# Side-chain swaps in a minibinder against a fungal thioesterase domain

How can a helical binder grip a site made largely of loops and strands, where oily side chains alternate with charges? It has to cover nonpolar surface without stranding polar groups away from water. That is the problem posed by this site on a thioesterase domain-containing protein from Chaetothyriales.

Target sequence, possibly one domain of the protein: MGPSSRRYGPEFLEIPGIKNDFRIADPKARIAEYLKFYQRSDSASHFESALMRDIQILSATGPPNTTSVFELEMTPTYCSRMGNAHGGAVSLIFDMCTSMCIAPVARQGFWEFGGVSRTLNVTYMRPVRQGITVLIECEVLQVGKRLAMIRGLMKDKADGRVLCSCEHDKASIEFPETKL

Starting minibinder, 76 residues: SMEEAKERAKRLLDKAAEKGISNWEYEKAKAQFNLGEYLYKKYSKKVKSEKQRKKLDKIKAEGFEKVAKKAEKLLQ

Modelled complex:
Amino acid sequence: MGPSSRRYGPEFLEIPGIKNDFRIADPKARIAEYLKFYQRSDSASHFESALMRDIQILSATGPPNTTSVFELEMTPTYCSRMGNAHGGAVSLIFDMCTSMCIAPVARQGFWEFGGVSRTLNVTYMRPVRQGITVLIECEVLQVGKRLAMIRGLMKDKADGRVLCSCEHDKASIEFPETKL
Amino acid sequence: SMEEAKERAKRLLDKAAEKGISNWEYEKAKAQFNLGEYLYKKYSKKVKSEKQRKKLDKIKAEGFEKVAKKAEKLLQ
């Protein structure tokens, strides 16, 4: 997730789409505010845009046990002609959800601008059928100044079966910032 | 100067892209360059004195110099 064009918004969202608003203390509220950027954005042409509008944040916790749970209905948008989620769509879902899971750790000079992926490993264990609702359960396993490791599990909401898993290794983005 | 540091960083990143270097280290350096450009534009609108201008330019030059060093490393 990289820098994007500026858009009109509240003062606390100084760098739309790329800055975690660490003035919001509640982890769930912080992630929800990040999602509002996509919901207010007219950038529907970006690869992740439909997903970010569809995904719902259900819960989140902050350090020392940083977790989040997202919910998504598996509409045809995310599925192949075979009636199951496209493997690439599952990967995008994990990429975005595990990335957002980091938001509660952010503070000035620490992950405030997110990061780039080093690796994204996805294991497809069971079919993700079109029409089901999935939970995406994320947990920050380790986060330091330069690197973070986040785990994801995709479950069928109806019965709790694990369908896919993810390990996401990220490197933080930094650039000197000066208040005048 | 900040402009010299920025132009050098851009040139080296462009050269890396031309050579087909596309890994997470390149993506990080490119993202940091783009962030630097955005932050410079944002804070340039808030500068009200020569002292503030010099402070902003010095800090941003350091940031772009770090990007340039990373890009040089990619090209080796």
């Amino acid at each position: 997730m990289g820098p994007s064009s500026r858009r009109y918004g509240p003062e606390f969202l100084e760098i739309p789409g790329i800055k975690n608003d660490f003035r919001i203390a509640d982890p769930k509220a912080r992630i929800a505010e990040y999602l509002k950027f996509y919901q207010r954005s007219d950038s529907a042409s970006h690869f992740e845009s439909a997903l970010m509008r569809d995904i719902q944040i259900l819960s989140a916790t902050g350090p020392p046990n940083t977790t989040s749970v997202f919910e998504l209905e598996m509409t045809p948008t995310y599925c192949s002609r075979m009636g199951n989620a496209h493997g690439g769509a599952v990967s995008l879902i994990f990429d975005m959800c595990t990335s957002m899971c980091i938001a509660p750790v952010a503070r000035q000079g620490f992950w405030e601008f997110g990061g780039v992926s080093r690796t994204l490993n996805v294991t497809y264990m069971r079919p993700v059928r079109q029409g089901i609702t999935v939970l995406i359960e994320c947990e920050v396993l380790q986060v330091g100044k330069r690197l973070a490791m986040i785990r994801g599990l995709m479950k069928d909401k109806a019965d709790g079966r694990v369908l896919c898993s993810c390990e996401h290794d990220k490197a933080s983005i930094e650039f000197p910032e000066t208040k005048l | 100067s900040m402009e010299e540091a920025k132009e050098r960083a851009k040139r080296l990143l462009d050269k890396a892209a031309e050579k087909g270097i596309s890994n997470w280290e390149y993506e990080k350096a490119k993202a940091q360059f783009n962030l630097g450009e955005y932050l410079y534009k944002k804070y340039s609108k808030k500068v009200k004195s020569e002292k503030q201008r010099k402070k902003l330019d010095k800090i941003k030059a350091e940031g772009f110099e770090k990007v340039a060093k990373k890009a040089e490393k990619l090209l080796q």

All structures here are predictions, and every outcome is computed from their interfaces rather than measured.

At the start, the binder's second and third helices meet the target's C-terminal tail, Ile173 to Leu180, along with Phe113, Arg118 and Ala171. Residues numbered above 76 belong to the target, and lower numbers are the binder's unless stated otherwise. Each mutant is made from, and compared with, the best design so far, called the template.

## Leu39 to Arg

Swapping Leu39 to Arg in helix 2 gives a large predicted loss. Leucine lies against Phe175 and Glu177, whereas the mutant cannot be placed reliably on the target. Arginine might seem a good partner for the glutamate, but a charge beside the phenylalanine ring probably costs more than that pairing could repay.

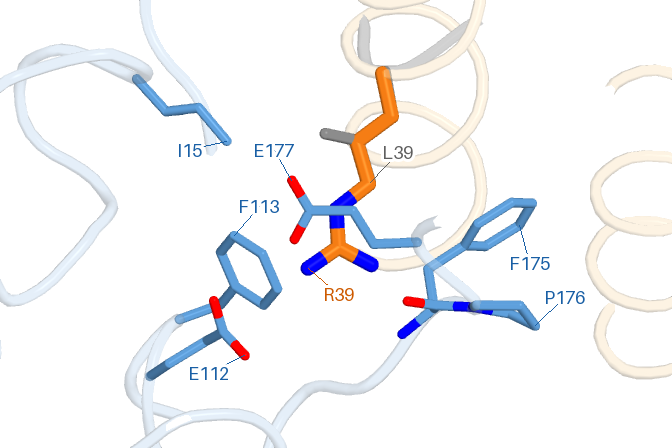
Leu39 to Arg, overlaid on the template's pose near Phe175 and Glu177, with the old side chain gray, the new one orange and target residues blue. The close-ups each come from a single predicted structure, whose polar contacts are dashed; the text follows the consensus of the predictions, so the two can differ.

## Gln52 to Leu and Lys60 to Asn

With Gln52 to Leu and Lys60 to Asn, both in helix 3, computed binding goes down sharply. In the template, Gln52 touches Leu180, while Lys60 rests on Phe175 and hydrogen-bonds to the Pro176 backbone. The mutant has no dependable pose, and the effects of the two swaps cannot be separated.

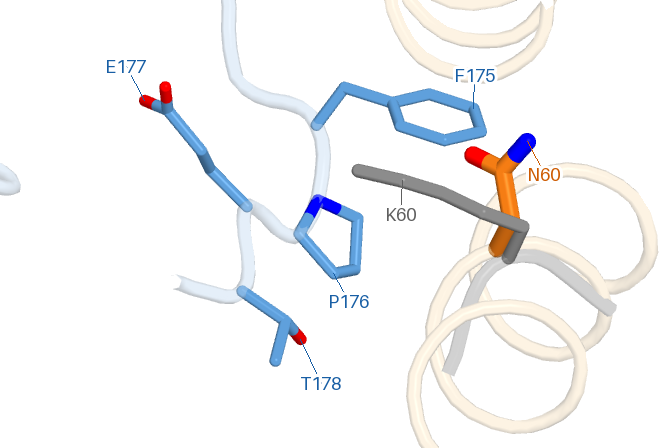
Lys60 to Asn, overlaid on the template's pose beside target residues Phe175 to Thr178.

## Gln32 to His

Gln32 to His, in helix 2, is expected to hurt binding badly. Glutamine contacts Ile173 and Glu174 and hydrogen-bonds to the latter's backbone. A rigid ring may fit this stretch poorly, though the mutant's placement is too uncertain to confirm that.

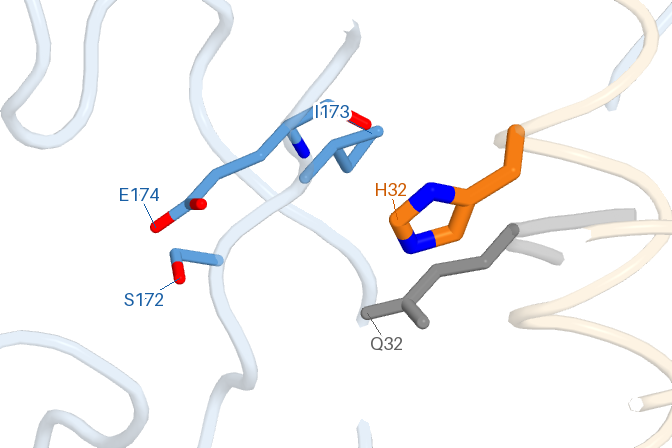
Gln32 to His beside the target's Ser172, Ile173 and Glu174.

## Lys28 to Leu

Lys28 to Leu, in helix 2, is predicted to boost binding. Lysine holds its positive charge near Arg146, whereas leucine settles against Val116 and Ile173. The swap plausibly both relieves repulsion and covers a nonpolar patch. Leu35 also gains contact with Ile173. This mutant becomes the template.

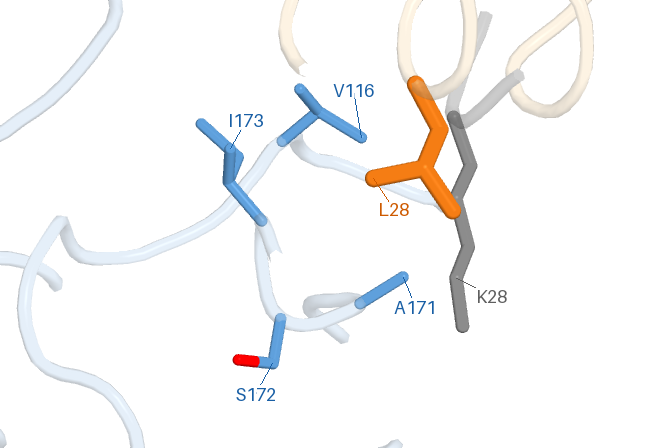
Lys28 to Leu among the target's Val116, Ala171, Ser172 and Ile173.

## Lys60 to Arg and Phe64 to Leu

Combining Lys60 to Arg with Phe64 to Leu makes the design much less likely to bind, by the model. Arg60 forms a salt bridge with Glu177 but gives up lysine's contacts with Phe175 and Thr178, and Leu64 loses the aromatic contact with Phe175. The binder shifts, drawing Gln32 and Leu35 off Ile173. A new salt bridge apparently cannot make up for so much lost packing.

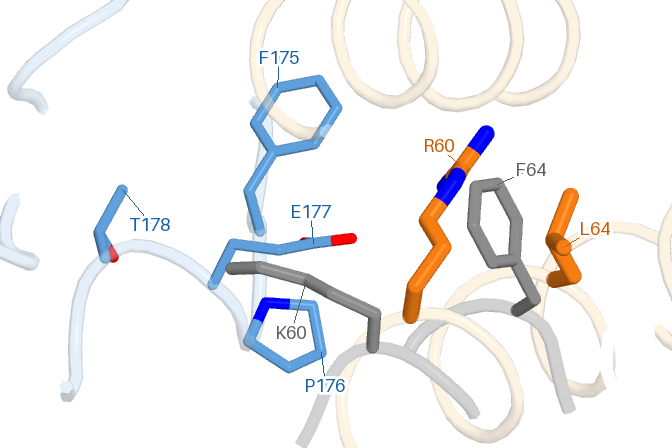
Lys60 to Arg and Phe64 to Leu along target residues Phe175 to Thr178.

## Tyr38 to Lys

Changing Tyr38 to Lys in helix 2 brings a predicted loss. Tyrosine leans on the target's Glu11 and Ile15, but lysine finds no lasting partner, even with that glutamate nearby. The ring probably supplies a packing surface that a flexible, charged chain does not.

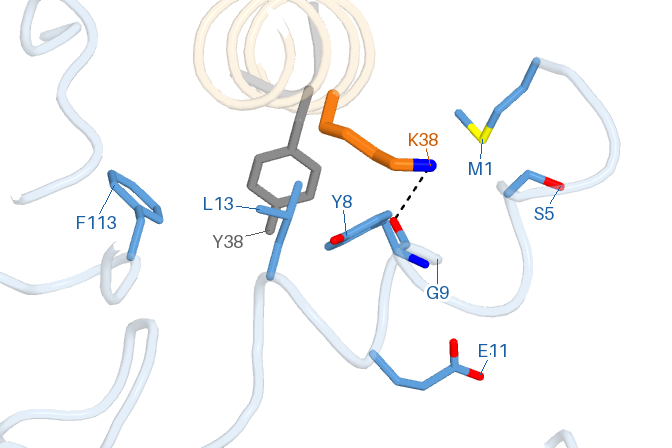
Tyr38 to Lys near the target's Tyr8, Glu11, Leu13 and Phe113.

## Lys45 to Arg and Lys60 to Asn

When Lys45 to Arg accompanies Lys60 to Asn, computed binding goes up. Position 45, in helix 2, has no stable target contact either way. Asn60 keeps Phe175 but lets go of Thr178, while Leu56 picks up Thr178 and Tyr43 hydrogen-bonds to Glu177. Neither swap can take sole credit, and both enter the template. Since Asn60 is tolerated here, Leu52 becomes the likelier cause of the earlier loss, although the templates differ.

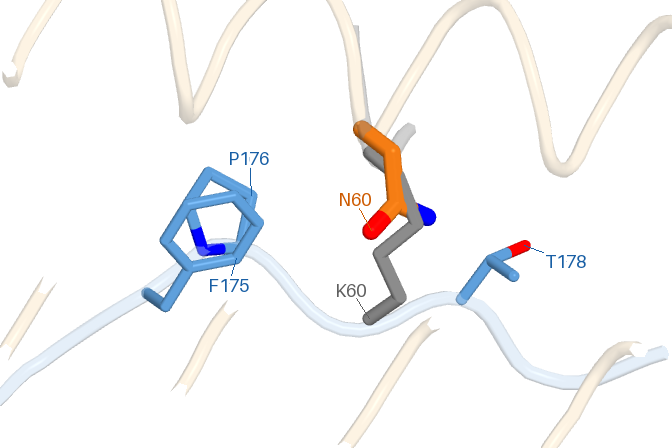
Lys60 to Asn with the target's Phe175, Pro176 and Thr178.

## Gly63 to Ser

Gly63 to Ser, in helix 3, is predicted to diminish binding greatly. Glycine only grazes Phe175 and Pro176. Serine presses on Phe175, and Gln32 and Leu35 lose their packing against Ile173. The likely reading is that glycine leaves room for the tail, so even a small side chain disturbs the fit elsewhere.

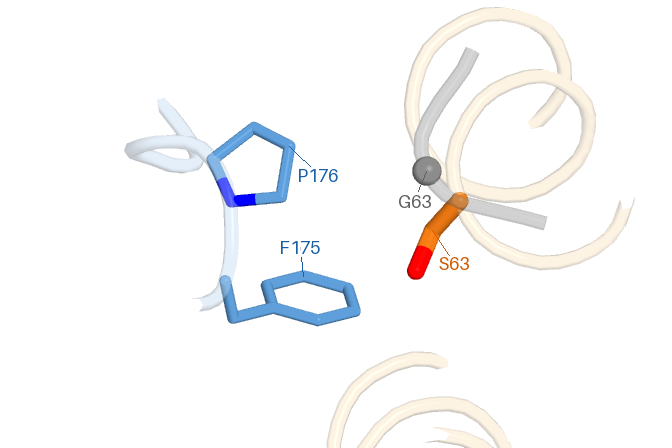
Gly63 to Ser facing the target's Phe175 and Pro176.

## Tyr43 to Glu

Swapping Tyr43 to Glu in helix 2 leaves computed binding about level. Tyrosine hydrogen-bonds to Glu177 and touches Leu180, while glutamate merely brushes Thr178 and Leu180. A new contact between Lys55 and Thr178 may compensate, or the tyrosine may contribute little. The template keeps Tyr43.

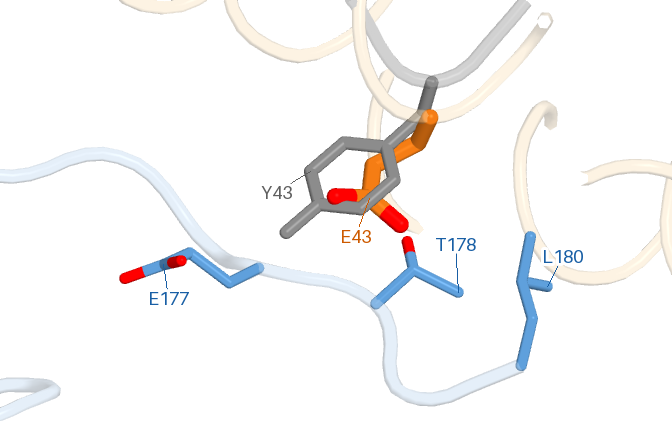
Tyr43 to Glu near the target's Glu177, Thr178 and Leu180.

## Leu35 to Val, Tyr43 to Glu and Asn60 to Lys

Together, Leu35 to Val, Tyr43 to Glu and Asn60 to Lys yield a predicted gain. In helix 2, the smaller Val35 retains Phe113, Ile173 and Phe175 while releasing the target's Pro16 and Glu174. Glu43 now hydrogen-bonds to the side chain and backbone of Thr178, despite the like charge of nearby Glu177. The restored Lys60 bonds to Thr178 and the Pro176 backbone.

Elsewhere, Tyr38 and Leu39 gain contact with Phe113, and Lys41 moves its salt bridge from target Glu14 to target Glu11. Better anchoring of the tail may explain the result, but no single swap is shown to be responsible. All three pass into the template.

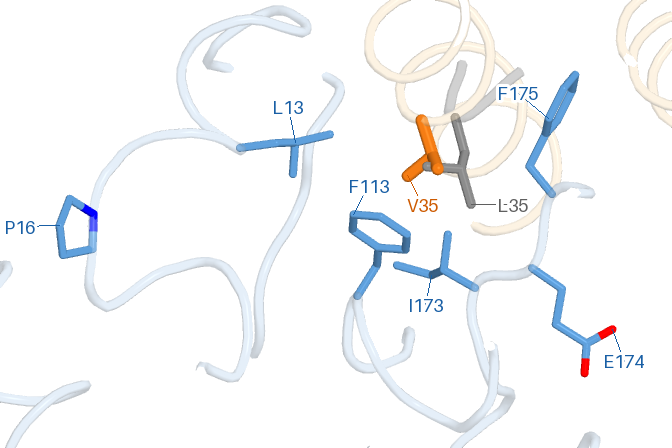
Leu35 to Val among the target's Pro16, Phe113, Ile173 and Phe175.

## Glu37 to Ile, Tyr38 to Val and Gly63 to Val

The mutant carrying Glu37 to Ile, Tyr38 to Val and Gly63 to Val shows a large predicted loss. Position 37 stays off the target, and Val38 trades Phe113 for the target's Phe12. Val63 pushes against Phe175 and Pro176 as Val35 loses Ile173. This echoes serine at 63 and suggests crowding, though the other swaps may contribute.

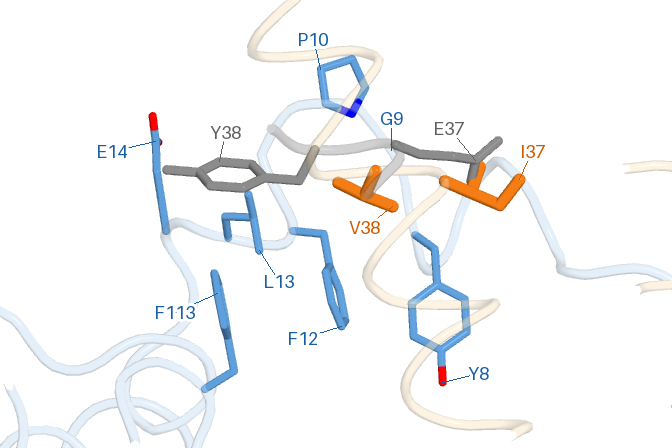
Tyr38 to Val and Glu37 to Ile near the target's Phe12, Leu13 and Phe113.

## Tyr26 to Trp, Leu39 to Phe and Lys46 to Tyr

Three helix 2 swaps, Tyr26 to Trp, Leu39 to Phe and Lys46 to Tyr, are expected to hurt binding severely. Position 26 still has no regular partner, position 46 still skims Leu180, and Phe39 meets Phe113, Phe175 and Glu177 just as leucine does. Lys41 loses its salt bridge to target Glu11, but the contacts otherwise leave so large a drop unexplained.

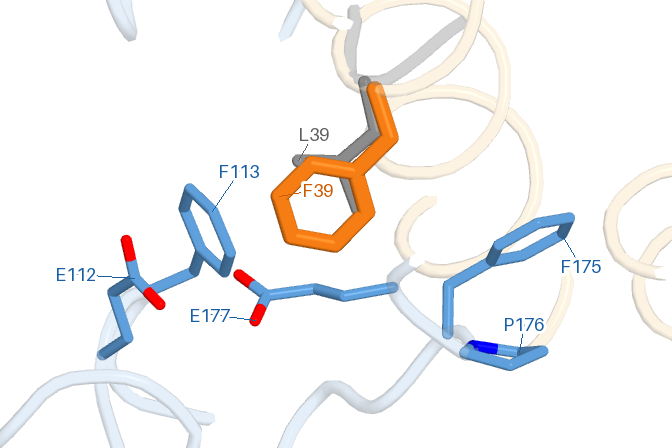
Leu39 to Phe beside the target's Phe113, Phe175 and Glu177.

## Glu27 to Asp and Gln32 to Pro

Pairing Glu27 to Asp with Gln32 to Pro sends computed binding down. Asp27 sits more firmly on Val116, and Pro32 touches Ile173, but the hydrogen bond to Glu174 disappears. Leu28 and Val35 also leave Ile173, and Trp24 leaves Ala171. Proline lacks the amide hydrogen that a helix uses, so it may distort helix 2.

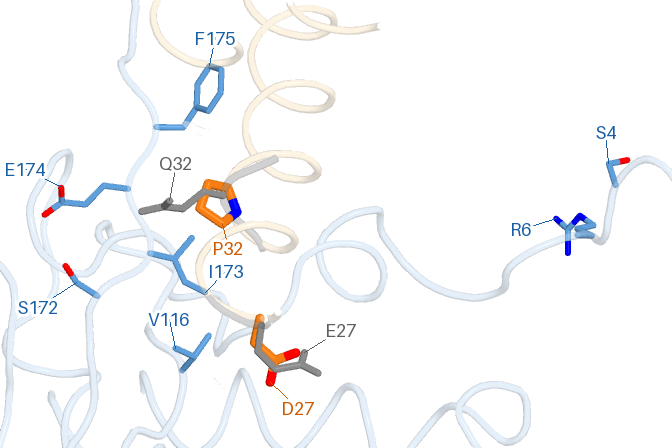
Gln32 to Pro and Glu27 to Asp with the target's Val116, Ile173 and Glu174.

## Lys30 to Leu, Gln32 to Thr and Lys46 to Glu

With Lys30 to Leu, Gln32 to Thr and Lys46 to Glu, predicted binding is essentially unchanged. Leu30 reaches the target's Arg7, Glu46 stays at the fringe near Leu180, and Thr32 exchanges the Glu174 hydrogen bond for contact with Phe175, which Val67 loses. That bond therefore seems dispensable, at least in this combination. The template stays as it is.

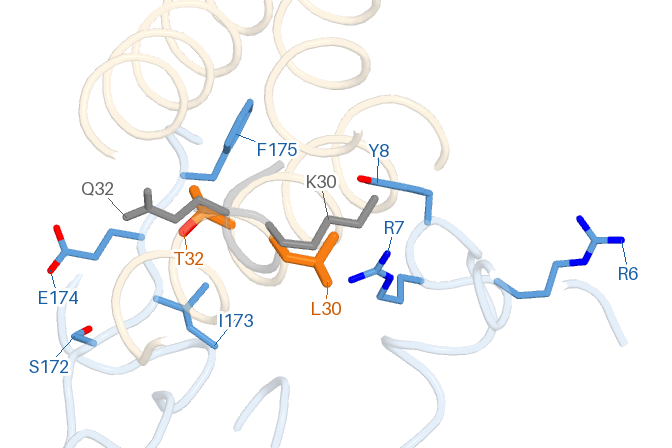
Gln32 to Thr and Lys30 to Leu near the target's Arg7, Glu174 and Phe175.

## Lys41 to Arg, Gln52 to Ala and Phe64 to Arg

Lys41 to Arg, Gln52 to Ala and Phe64 to Arg leave the mutant far less likely to bind, by the model. The original residues engage the target's Glu11, Leu180 and Phe175, respectively, and no trustworthy pose emerges for their replacements. A charge against Phe175 is a plausible cause, but it is not tested alone here.

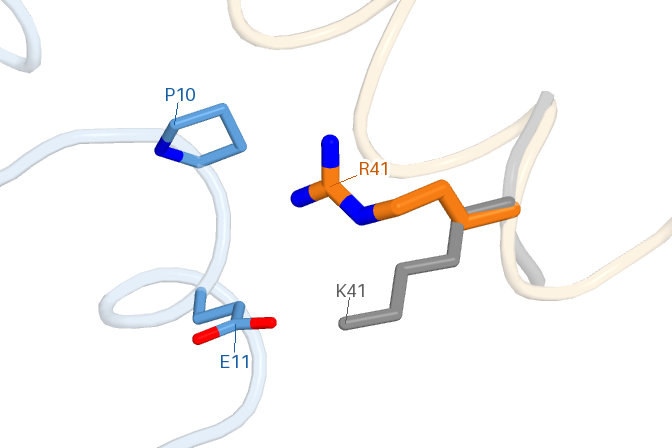
Lys41 to Arg, overlaid on the template's pose by the target's Pro10 and Glu11.

## Gln52 to Phe and Phe64 to Val

Gln52 to Phe with Phe64 to Val is predicted to diminish binding steeply. The template's residues touch Leu180 and Phe175, while the mutant's position is unresolved. Valine may be too short to reach Phe175. Every mutant altering position 52 or 64 fares much worse, but each carries another swap too.

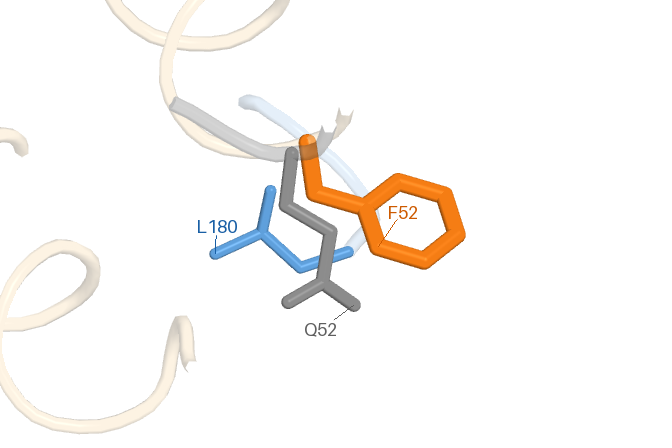
Gln52 to Phe, overlaid on the template's pose next to the target's Leu180.

## What this target wants from a binder

The best design overall carries Lys28 to Leu, Leu35 to Val, Tyr43 to Glu and Lys45 to Arg, with position 60 back at lysine. It shows a large predicted gain over the start, and its interface is modelled with confidence.

Its sequence: SMEEAKERAKRLLDKAAEKGISNWEYELAKAQFNVGEYLYKKESRKVKSEKQRKKLDKIKAEGFEKVAKKAEKLLQ

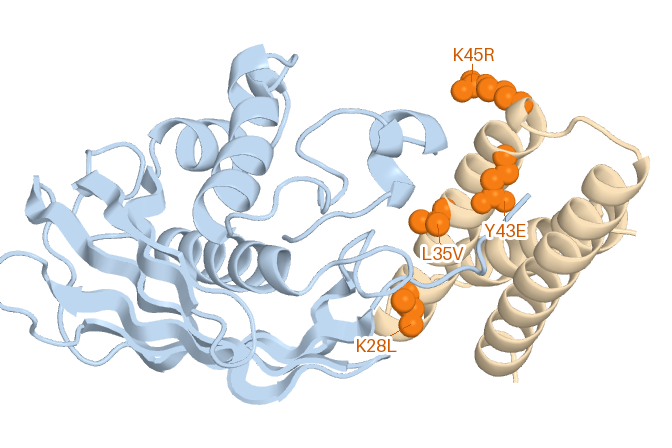
The whole complex, with the target pale blue, the binder pale orange and side chains that differ from the start as orange spheres.

The predictions favor a nonpolar face over the target's Phe113, Val116, Ile173 and Phe175. On the binder, Leu28, Ala31 and Val35 cover Ile173, while Val35, Leu39, Phe64 and Val67 surround Phe175. Aromatic residues flank them, with Trp24 on Arg118 and Ala171, and Tyr38 on Phe113. Moderate aliphatic side chains appear to suit positions 28, 35 and 39, and glycine at 63 seems to leave necessary space.

Around this core, the favored design uses polar side chains: Glu43 and Lys60 hydrogen-bond to Thr178, Gln32 and Lys55 to the tail's backbone, and Lys41 pairs with target Glu11. Positions 32, 43 and 60 accept some alternatives, depending on the accompanying swaps.

The predictions argue against positive charge at 28, 38 or 39, histidine and probably proline at 32, and added bulk at 63. Less directly, they support keeping Gln52 and Phe64. Above all, they favor preserving the fit around Ile173 and Phe175 over adding a contact that disturbs it.